The target is the ATP-binding protein of an ABC transporter from Bacillaceae, the kind of subunit that powers transport across a membrane.

Target sequence: MITLKNISKVYKTKSTQFEAVQPTSITIQQGEIFGIIGFSGAGKSTLLRMINLIEPPTSGEVWFDGVELTDLKLKQLQQKRHEIGMIFQHFNLLLNKTVYGNIEFALKAAGVPKSERAERIHHILKVVELSDKVHHYPAQLSGGQKQRVAIARALVLNPKVLLCDEPTSALDPQTTENILEFLKSINEKLGVTLVIVTHEMEVVNTLCHRVAVMEKGAIQEELTLAQSPTATTSIGKLLIEHREKENRHKQYDIRLGGVIHV

The binder is a nanobody, numbered sequentially along its chain rather than by an antibody scheme.

Starting sequence: QVQLVESGGGLVQPGGSLRLSCAASGSISDILLMGWYRQAPGEQRESVASMDFDGDEEYADSVKGRFTISRDNAKNTVALQMNSLKPEDTAVYYCHAASLVFSGPFDYWGQGTQVTVSS

The predicted pose of the binder on its target:
Amino acid sequence: MITLKNISKVYKTKSTQFEAVQPTSITIQQGEIFGIIGFSGAGKSTLLRMINLIEPPTSGEVWFDGVELTDLKLKQLQQKRHEIGMIFQHFNLLLNKTVYGNIEFALKAAGVPKSERAERIHHILKVVELSDKVHHYPAQLSGGQKQRVAIARALVLNPKVLLCDEPTSALDPQTTENILEFLKSINEKLGVTLVIVTHEMEVVNTLCHRVAVMEKGAIQEELTLAQSPTATTSIGKLLIEHREKENRHKQYDIRLGGVIHV
Amino acid sequence: QVQLVESGGGLVQPGGSLRLSCAASGSISDILLMGWYRQAPGEQRESVASMDFDGDEEYADSVKGRFTISRDNAKNTVALQMNSLKPEDTAVYYCHAASLVFSGPFDYWGQGTQVTVSS
Repeated sequence: MITLKNISKVYKTKSTQFEAVQPTSITIQQGEIFGIIGFSGAGKSTLLRMINLIEPPTSGEVWFDGVELTDLKLKQLQQKRHEIGMIFQHFNLLLNKTVYGNIEFALKAAGVPKSERAERIHHILKVVELSDKVHHYPAQLSGGQKQRVAIARALVLNPKVLLCDEPTSALDPQTTENILEFLKSINEKLGVTLVIVTHEMEVVNTLCHRVAVMEKGAIQEELTLAQSPTATTSIGKLLIEHREKENRHKQYDIRLGGVIHV
Repeated sequence: QVQLVESGGGLVQPGGSLRLSCAASGSISDILLMGWYRQAPGEQRESVASMDFDGDEEYADSVKGRFTISRDNAKNTVALQMNSLKPEDTAVYYCHAASLVFSGPFDYWGQGTQVTVSS
């Protein structure tokens, strides 16, 4: 689905260069939930944004669905970008447009005829459970509701991939749990490939099939969580410890006939 | 990156006219919406007018019939013709551009230009 071949990103200032992402190669499978985890400044968001070319790589290649995006002319790239949705930590909603208007903007940019927009918008608002907010502005919404609007806007074009840049970091714990369950449902029911940047262990353990641990612009290890891997990084070890704690609670509940749930 | 350069602000008497202009430069291929916001002292920034790539125009109710937005897509410029100006139109006016990057807008803002309407 997604293949990164020796992609890198170097930022230059007047006096220095900063290699935000060292040459990196990864493959993300169709229908997979792939996580990228690491400390602040590790290069996670830069790597994610190179997948959709919002941050053009300094070198290397980005391949999507057998097509090299880094070799496309602008018009062809814009057409391919409709197949790749993205959501952000701080939502990036148009403040002067309603919920309807924010979602309609995506359909309009994709060339969807005006006669088809209302039905698609009302359908996706039903999916994200915001039908009663259709005429509201972002200032009238909770953080969780804002993120559901952003997800609806990303999904309304039926993308193959959803890129998630810290999708829950601005949300309280209960709202976080609700958004994570919704993202999992989208992957399971629609087969959408998810690529998620996060620093939160719960996000990875709840959603991700595979995770890359990133430090100082480089991927240090990749873990396939179903295989009970042994981690080598401090973050990877914390992730595996968190996962083992959850499994221990699950086994404990089974032995007690499901009396305790956490 | 997209950079926005504004011009045309100034002092004008009530009933007068001004024309604001804004040019976008840089990585501008994905700009789908251009327009104008304004902010008076102590107030929140509000949308004034916008135009998308198809020529669809939107105006705040307070400026309809007095302000006209125009856009030159080949030059990536937007202009705001402001007629019949009122003291209430006094504000800093900001050029705004939005690109749609993978179903999320990426907003760009100018530095602003002062418009003052007083006798």

The site on the target combines helix residues such as Arg81, Phe105, Lys108 and Arg153 with loop residues such as Ile54, Leu94 and Lys97. Every structure and outcome here is computed; none is measured. Each mutant is built on and compared with the baseline, the best design so far.

## Mutant 1

In CDR3, Pro105 rests on the target's Asn92, Leu94 and Arg153, while Asp107 grazes Leu94. What does Pro105→Val/Asp107→Glu do?

Result: Predicted affinity rises, and both swaps enter the baseline. Val105 adds contact with target Phe105 and a backbone hydrogen bond to Asn92, and Glu107 settles against Leu94. Binder Ser103 also gains a hydrogen bond to the target's Met86 backbone. Valine's backbone NH, which proline lacks, may help, as may glutamate's longer reach.

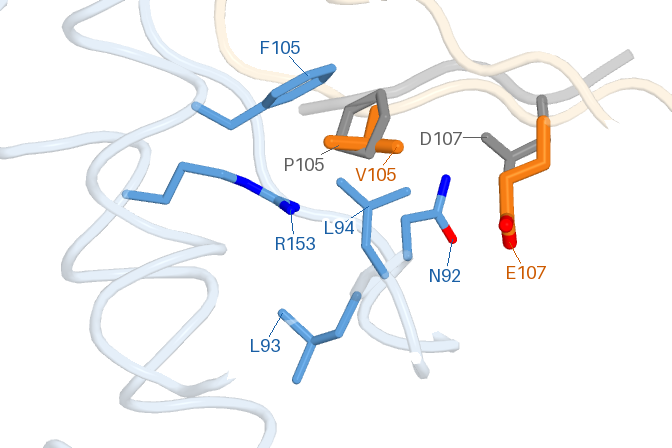
Pro105→Val/Asp107→Glu near target Asn92, Leu94 and Phe105, with old side chains gray, new ones orange and target residues blue. Each close-up shows one of several predicted models, with close polar atoms joined by dashes; some don't hold up in repeat predictions, and the text doesn't count them.

## Mutant 2

Ser50 in CDR2 brushes target Asn96, and Leu100 in CDR3 lies against target Phe105, Ala106 and Ala109. How does Ser50→Thr/Leu100→Arg fare?

Result: Predicted affinity falls steeply. The model cannot place this mutant reliably, so its contacts are unknown. A charge on that nonpolar patch is a plausible cause, though Thr50 may contribute.

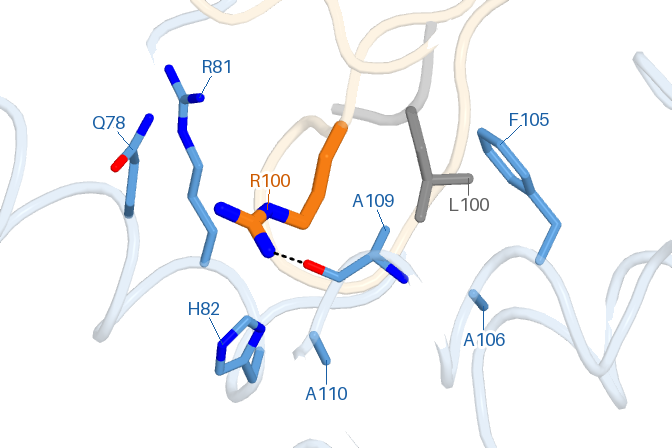
Leu100→Arg with target Phe105, Ala106 and Ala109.

## Mutant 3

Leu33 in CDR1 contacts target Lys97 and Phe105, and Asp54 in CDR2 skims Lys108 and Arg117. Phe102 in CDR3 sits among target Asn52, Ile54, Arg81 and Ile84. What follows from Leu33→Ile/Asp54→Asn/Phe102→Tyr?

Result: Predicted affinity falls. Tyr102 hydrogen-bonds to Arg81 and the Asn52 backbone but leaves Ile84, while Ile33 loses Lys97 and Asn54 loses Arg117. The new bonds may not repay the lost packing and charge.

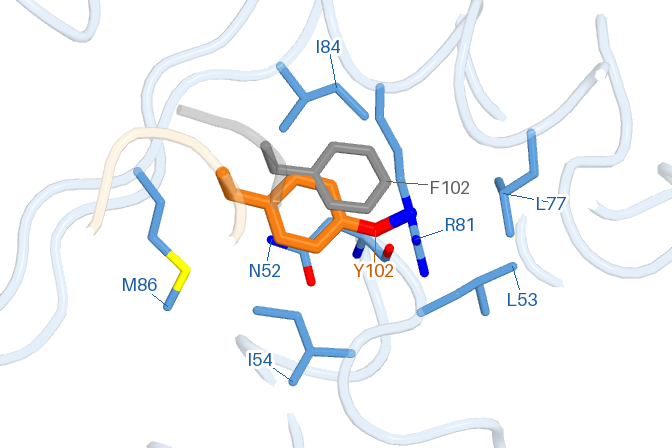
Phe102→Tyr among target Asn52, Ile54, Arg81 and Ile84.

## Mutant 4

Gly104 in CDR3 makes only faint contact with target Met86 and Phe88. What is the effect of Gly104→Ile?

Result: A large rise in predicted affinity makes this the baseline. Ile104 nestles against target Ile54, Met86 and Phe88, probably covering nonpolar surface that glycine leaves bare. The gain comes even though binder Val105 loses Arg153 and binder Phe106 loses Phe88.

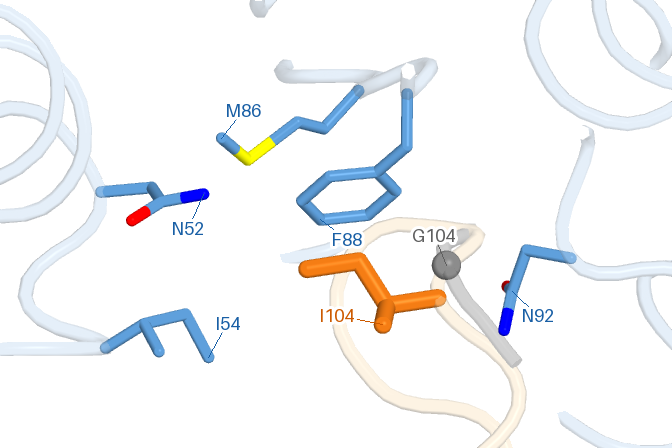
Gly104→Ile beside target Ile54, Met86 and Phe88.

## Mutant 5

Leu100 touches the target's Phe105, Ala106, Ala109 and Arg153. What does Leu100→Phe change?

Result: Predicted affinity holds steady, so leucine stays. Phe100 meets the same residues, suggesting that either nonpolar side chain covers this patch adequately.

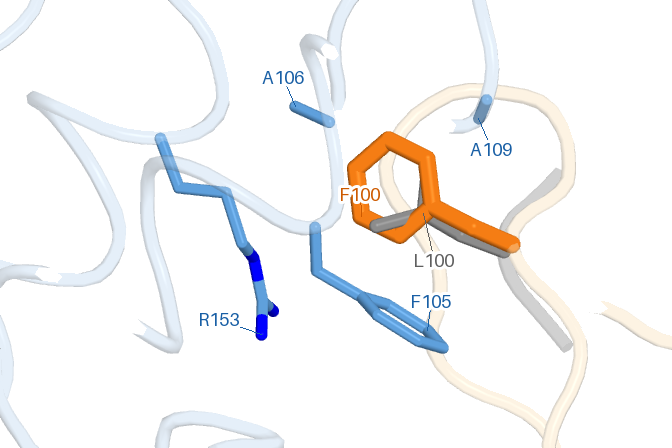
Leu100→Phe with target Phe105, Ala106, Ala109 and Arg153.

## Mutant 6

In CDR3, Ser99 grazes target Phe105, Phe102 lies among Asn52, Ile54, Leu77, Arg81 and Ile84, and Ile104 covers Ile54, Met86 and Phe88. How does Ser99→Thr/Phe102→Trp/Ile104→Thr compare?

Result: Predicted affinity falls. Thr99 changes little, and Trp102 adds contact with target Lys80. Thr104 keeps Phe88 and hydrogen-bonds to the Met86 backbone but gives up Ile54, while binder Val105 loses its bond to Asn92. Reduced nonpolar cover at 104 is one possible cause.

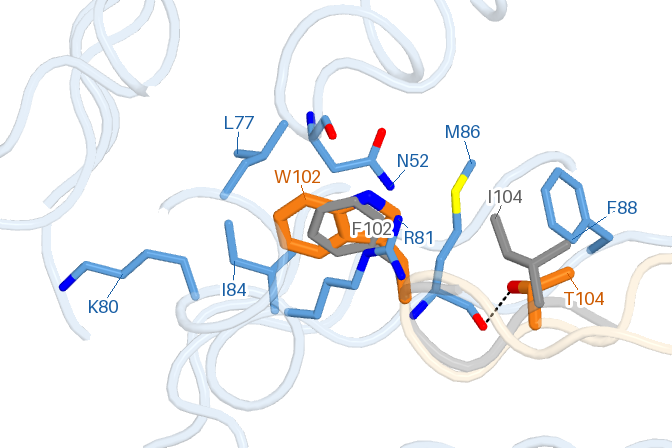
Phe102→Trp/Ile104→Thr near target Lys80, Arg81, Met86 and Phe88.

## Mutant 7

Asp56 in CDR2 forms salt bridges with target Lys108 and Lys114. What happens with Asp56→Glu?

Result: Predicted affinity is essentially unchanged, and aspartate remains. Glu56 keeps these bridges but approaches the like-charged target Glu104. The flexible lysines seem to accommodate either acid.

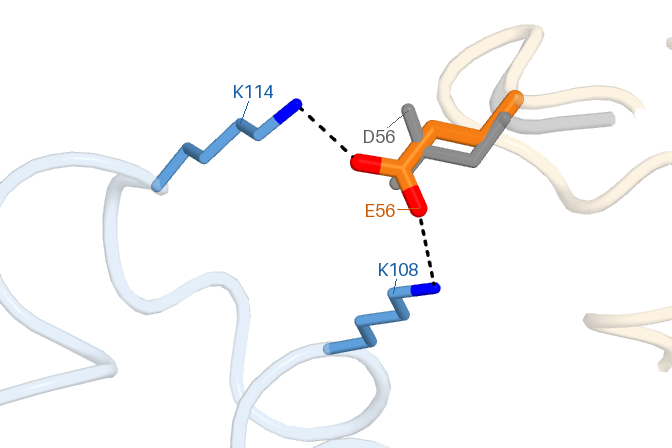
Asp56→Glu with target Lys108 and Lys114.

## Mutant 8

Ile28 in CDR1 has no lasting contact with the target. What does Ile28→Val do?

Result: Predicted affinity stays level, as might be expected when Val28 is also clear of the interface. The baseline stands.

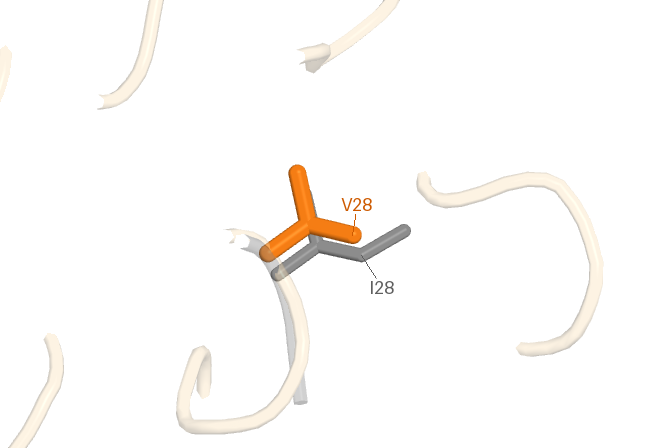
Ile28→Val, with no target residue close enough to draw.

## Mutant 9

Leu33 contacts target Lys97 and Phe105, and Leu100 covers the patch around Ala106. Ser103 in CDR3 touches target Ala154 and hydrogen-bonds with Met86 and Arg153. How does Leu33→Tyr/Leu100→Phe/Ser103→Gly fare?

Result: Predicted affinity scarcely moves, and nothing is carried forward. Tyr33 keeps Phe105 and trades Lys97 for a hydrogen bond to Asn96, Phe100 matches leucine's contacts, and Gly103 loses serine's bonds. Gains and losses may cancel, or each may be small.

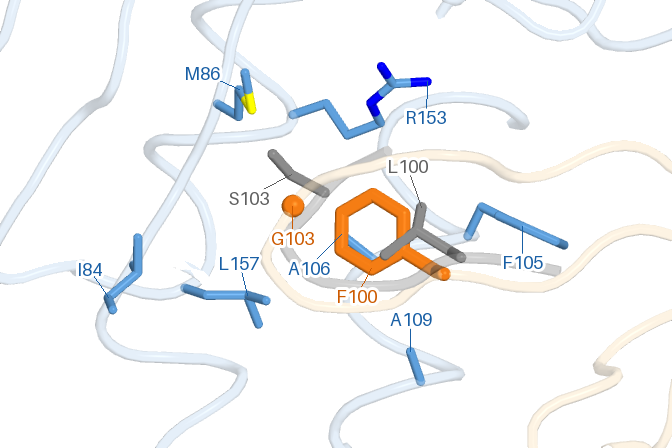
Leu100→Phe/Ser103→Gly near target Met86, Phe105 and Arg153.

## Mutant 10

Leu33 lies on target Lys97 and Phe105. In CDR2, Asp52 pairs with Lys108, and Asp56 with Lys108 and Lys114. What comes of Leu33→Ser/Asp52→Ser/Asp56→Phe?

Result: Predicted affinity falls sharply. Ser33 hardly reaches Phe105, Ser52 offers Lys108 only a hydrogen bond, and Phe56 just skims Lys114. Losing salt bridges and nonpolar packing together probably explains it.

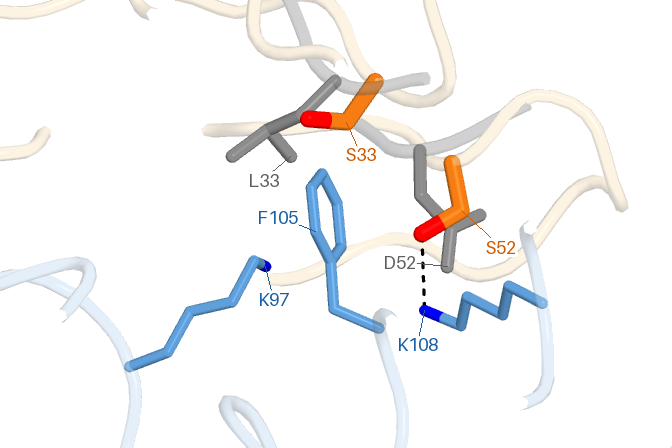
Leu33→Ser/Asp52→Ser with target Lys97, Phe105 and Lys108.

## Mutant 11

In the baseline, neither Phe53 in CDR2 nor Phe106 in CDR3 keeps steady contact with the target, while Leu100 covers its usual patch. What does Phe53→Ile/Leu100→Phe/Phe106→Trp do?

Result: Predicted affinity rises, and all three swaps join the baseline. Ile53 leans on target Lys108, Trp106 lightly touches target Ile54, and Phe100 keeps leucine's partners. Binder Ile104 loses Met86. Since Leu100→Phe alone is neutral, the gain likely involves the other swaps, perhaps through isoleucine meeting lysine's hydrocarbon stem.

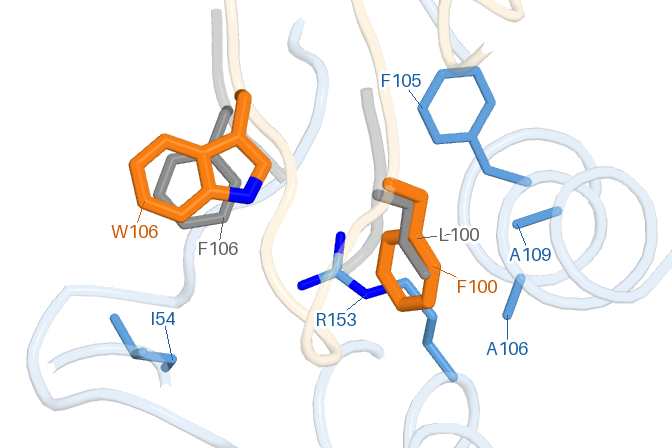
Leu100→Phe/Phe106→Trp near target Ile54, Phe105 and Arg153.

## Mutant 12

Val101 in CDR3 brushes target Arg81, and Ile104 rests on target Ile54 and Phe88. How does Val101→Glu/Ile104→Lys compare?

Result: No clear shift in predicted affinity appears, so the baseline is kept. Glu101 forms a salt bridge with Arg81, while Lys104 retains Phe88 but loses Ile54. Lysine's long stem may partly replace isoleucine, with the bridge making up the difference.

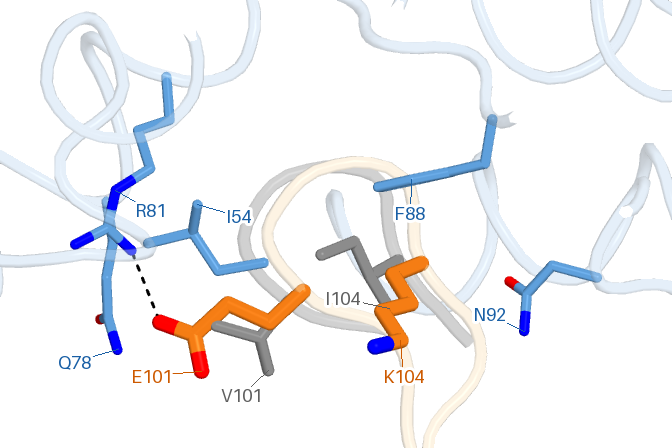
Val101→Glu/Ile104→Lys with target Ile54, Arg81 and Phe88.

## Mutant 13

Leu33 contacts target Lys97 and Phe105, and Asp52 pairs with Lys108. What is the effect of Leu33→Asp/Asp52→Tyr?

Result: Predicted affinity falls. Asp33 gains a salt bridge to Lys97, and Tyr52 lies across Lys97, Phe105 and Lys108 without aspartate's charge pairing. Binder Ile53 also loses Lys108. An acid beside Phe105 may be costly, as may bulk at 52.

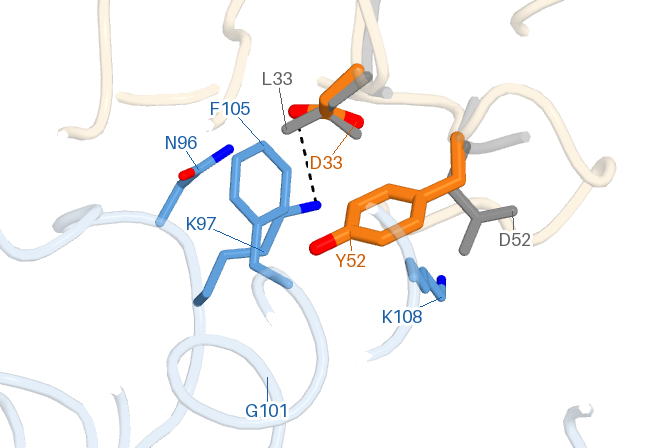
Leu33→Asp/Asp52→Tyr with target Lys97, Phe105 and Lys108.

## Mutant 14

Asp52 pairs with target Lys108, and Phe100 covers target Phe105, Ala106, Ala109 and Arg153. Val105 touches target Asn92, Leu94 and Phe105. What follows from Asp52→Glu/Phe100→Trp/Val105→Trp?

Result: The fall in predicted affinity is large. Glu52 bridges to Lys97 as well as Lys108, and Trp105 keeps valine's partners. However, Trp100 and Leu33 lose target Phe105, and framework Tyr37 loses its hydrogen bond to Asn96. The larger side chains may together crowd the area around Phe105.

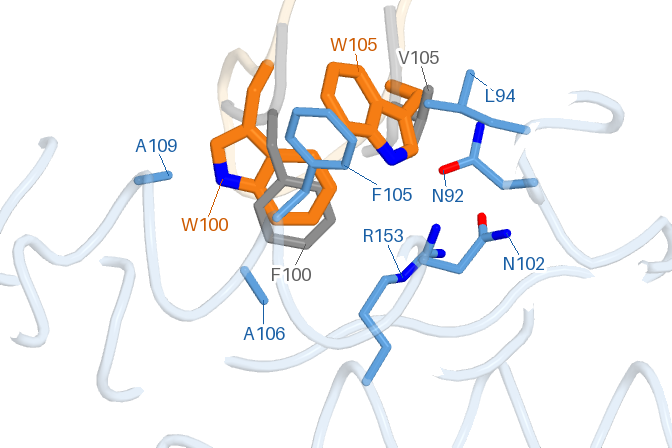
Phe100→Trp/Val105→Trp near target Leu94, Phe105 and Ala109.

## Mutant 15

Leu32 in CDR1 lies against target Phe105, Lys108 and Ala109, and Asp52 pairs with Lys108. How does Leu32→Phe/Asp52→Pro fare?

Result: Predicted affinity falls a long way, and no dependable binding arrangement emerges. Proline removes the charge and may distort CDR2, while phenylalanine may be too bulky, but there are no contacts to check either idea against.

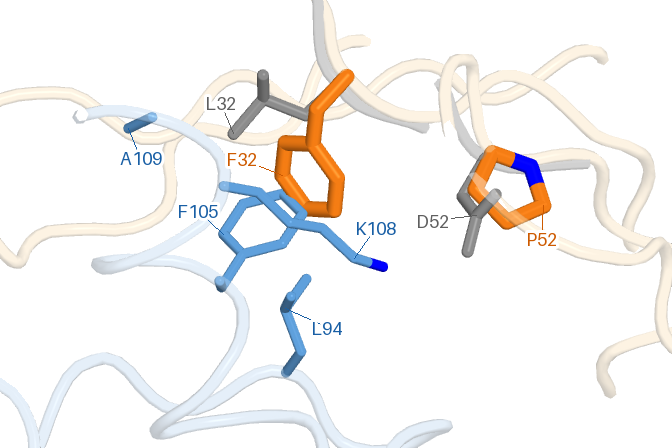
Leu32→Phe/Asp52→Pro laid onto the baseline's pose, near target Phe105, Lys108 and Ala109.

## The overall best

Mutant 11 is the best design, with a confidently modelled interface and predicted affinity far above the start. It carries Phe53→Ile/Leu100→Phe/Gly104→Ile/Pro105→Val/Phe106→Trp/Asp107→Glu.

Final sequence: QVQLVESGGGLVQPGGSLRLSCAASGSISDILLMGWYRQAPGEQRESVASMDIDGDEEYADSVKGRFTISRDNAKNTVALQMNSLKPEDTAVYYCHAASFVFSIVWEYWGQGTQVTVSS

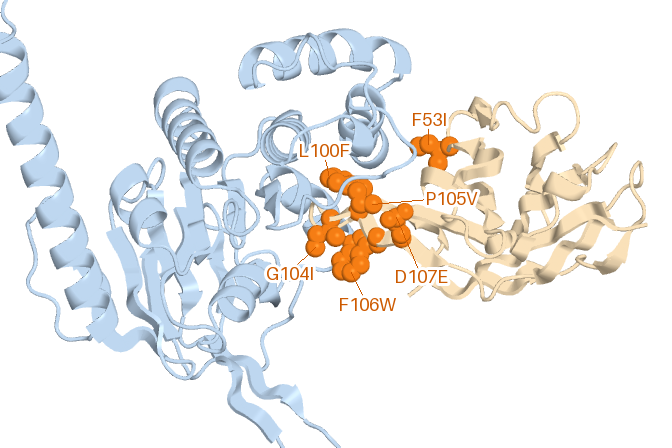
The final complex, with the target pale blue, the binder pale orange and side chains that differ from the start as orange spheres.

## What this target wants

The predictions favor a nonpolar core, largely from CDR3. The clearest gain is isoleucine at binder position 104, against target Ile54 and Phe88. Binder Phe102 sits beside it, while Leu32, Leu33, Val105 and either leucine or phenylalanine at 100 surround target Phe105. Binder Val105 and Tyr37 add hydrogen bonds to Asn92 and Asn96. Glu107, Ile53 and Trp106 belong to improved designs, though their separate contributions are unknown.

At the rim, the predictions favor acids facing the target's basic residues: binder Asp52 with Lys108, Glu58 with Lys97, Asp30 with Arg81, Asp54 with Arg117, and either acid at 56 with Lys114.

They argue against replacing Asp52, putting small polar residues at 33, placing arginine at 100, or crowding target Phe105 with tryptophans. These cautions all come from combined swaps, so no single position can take the blame. An added hydrogen bond or salt bridge is no guarantee of higher predicted affinity, especially when nonpolar packing is lost with it.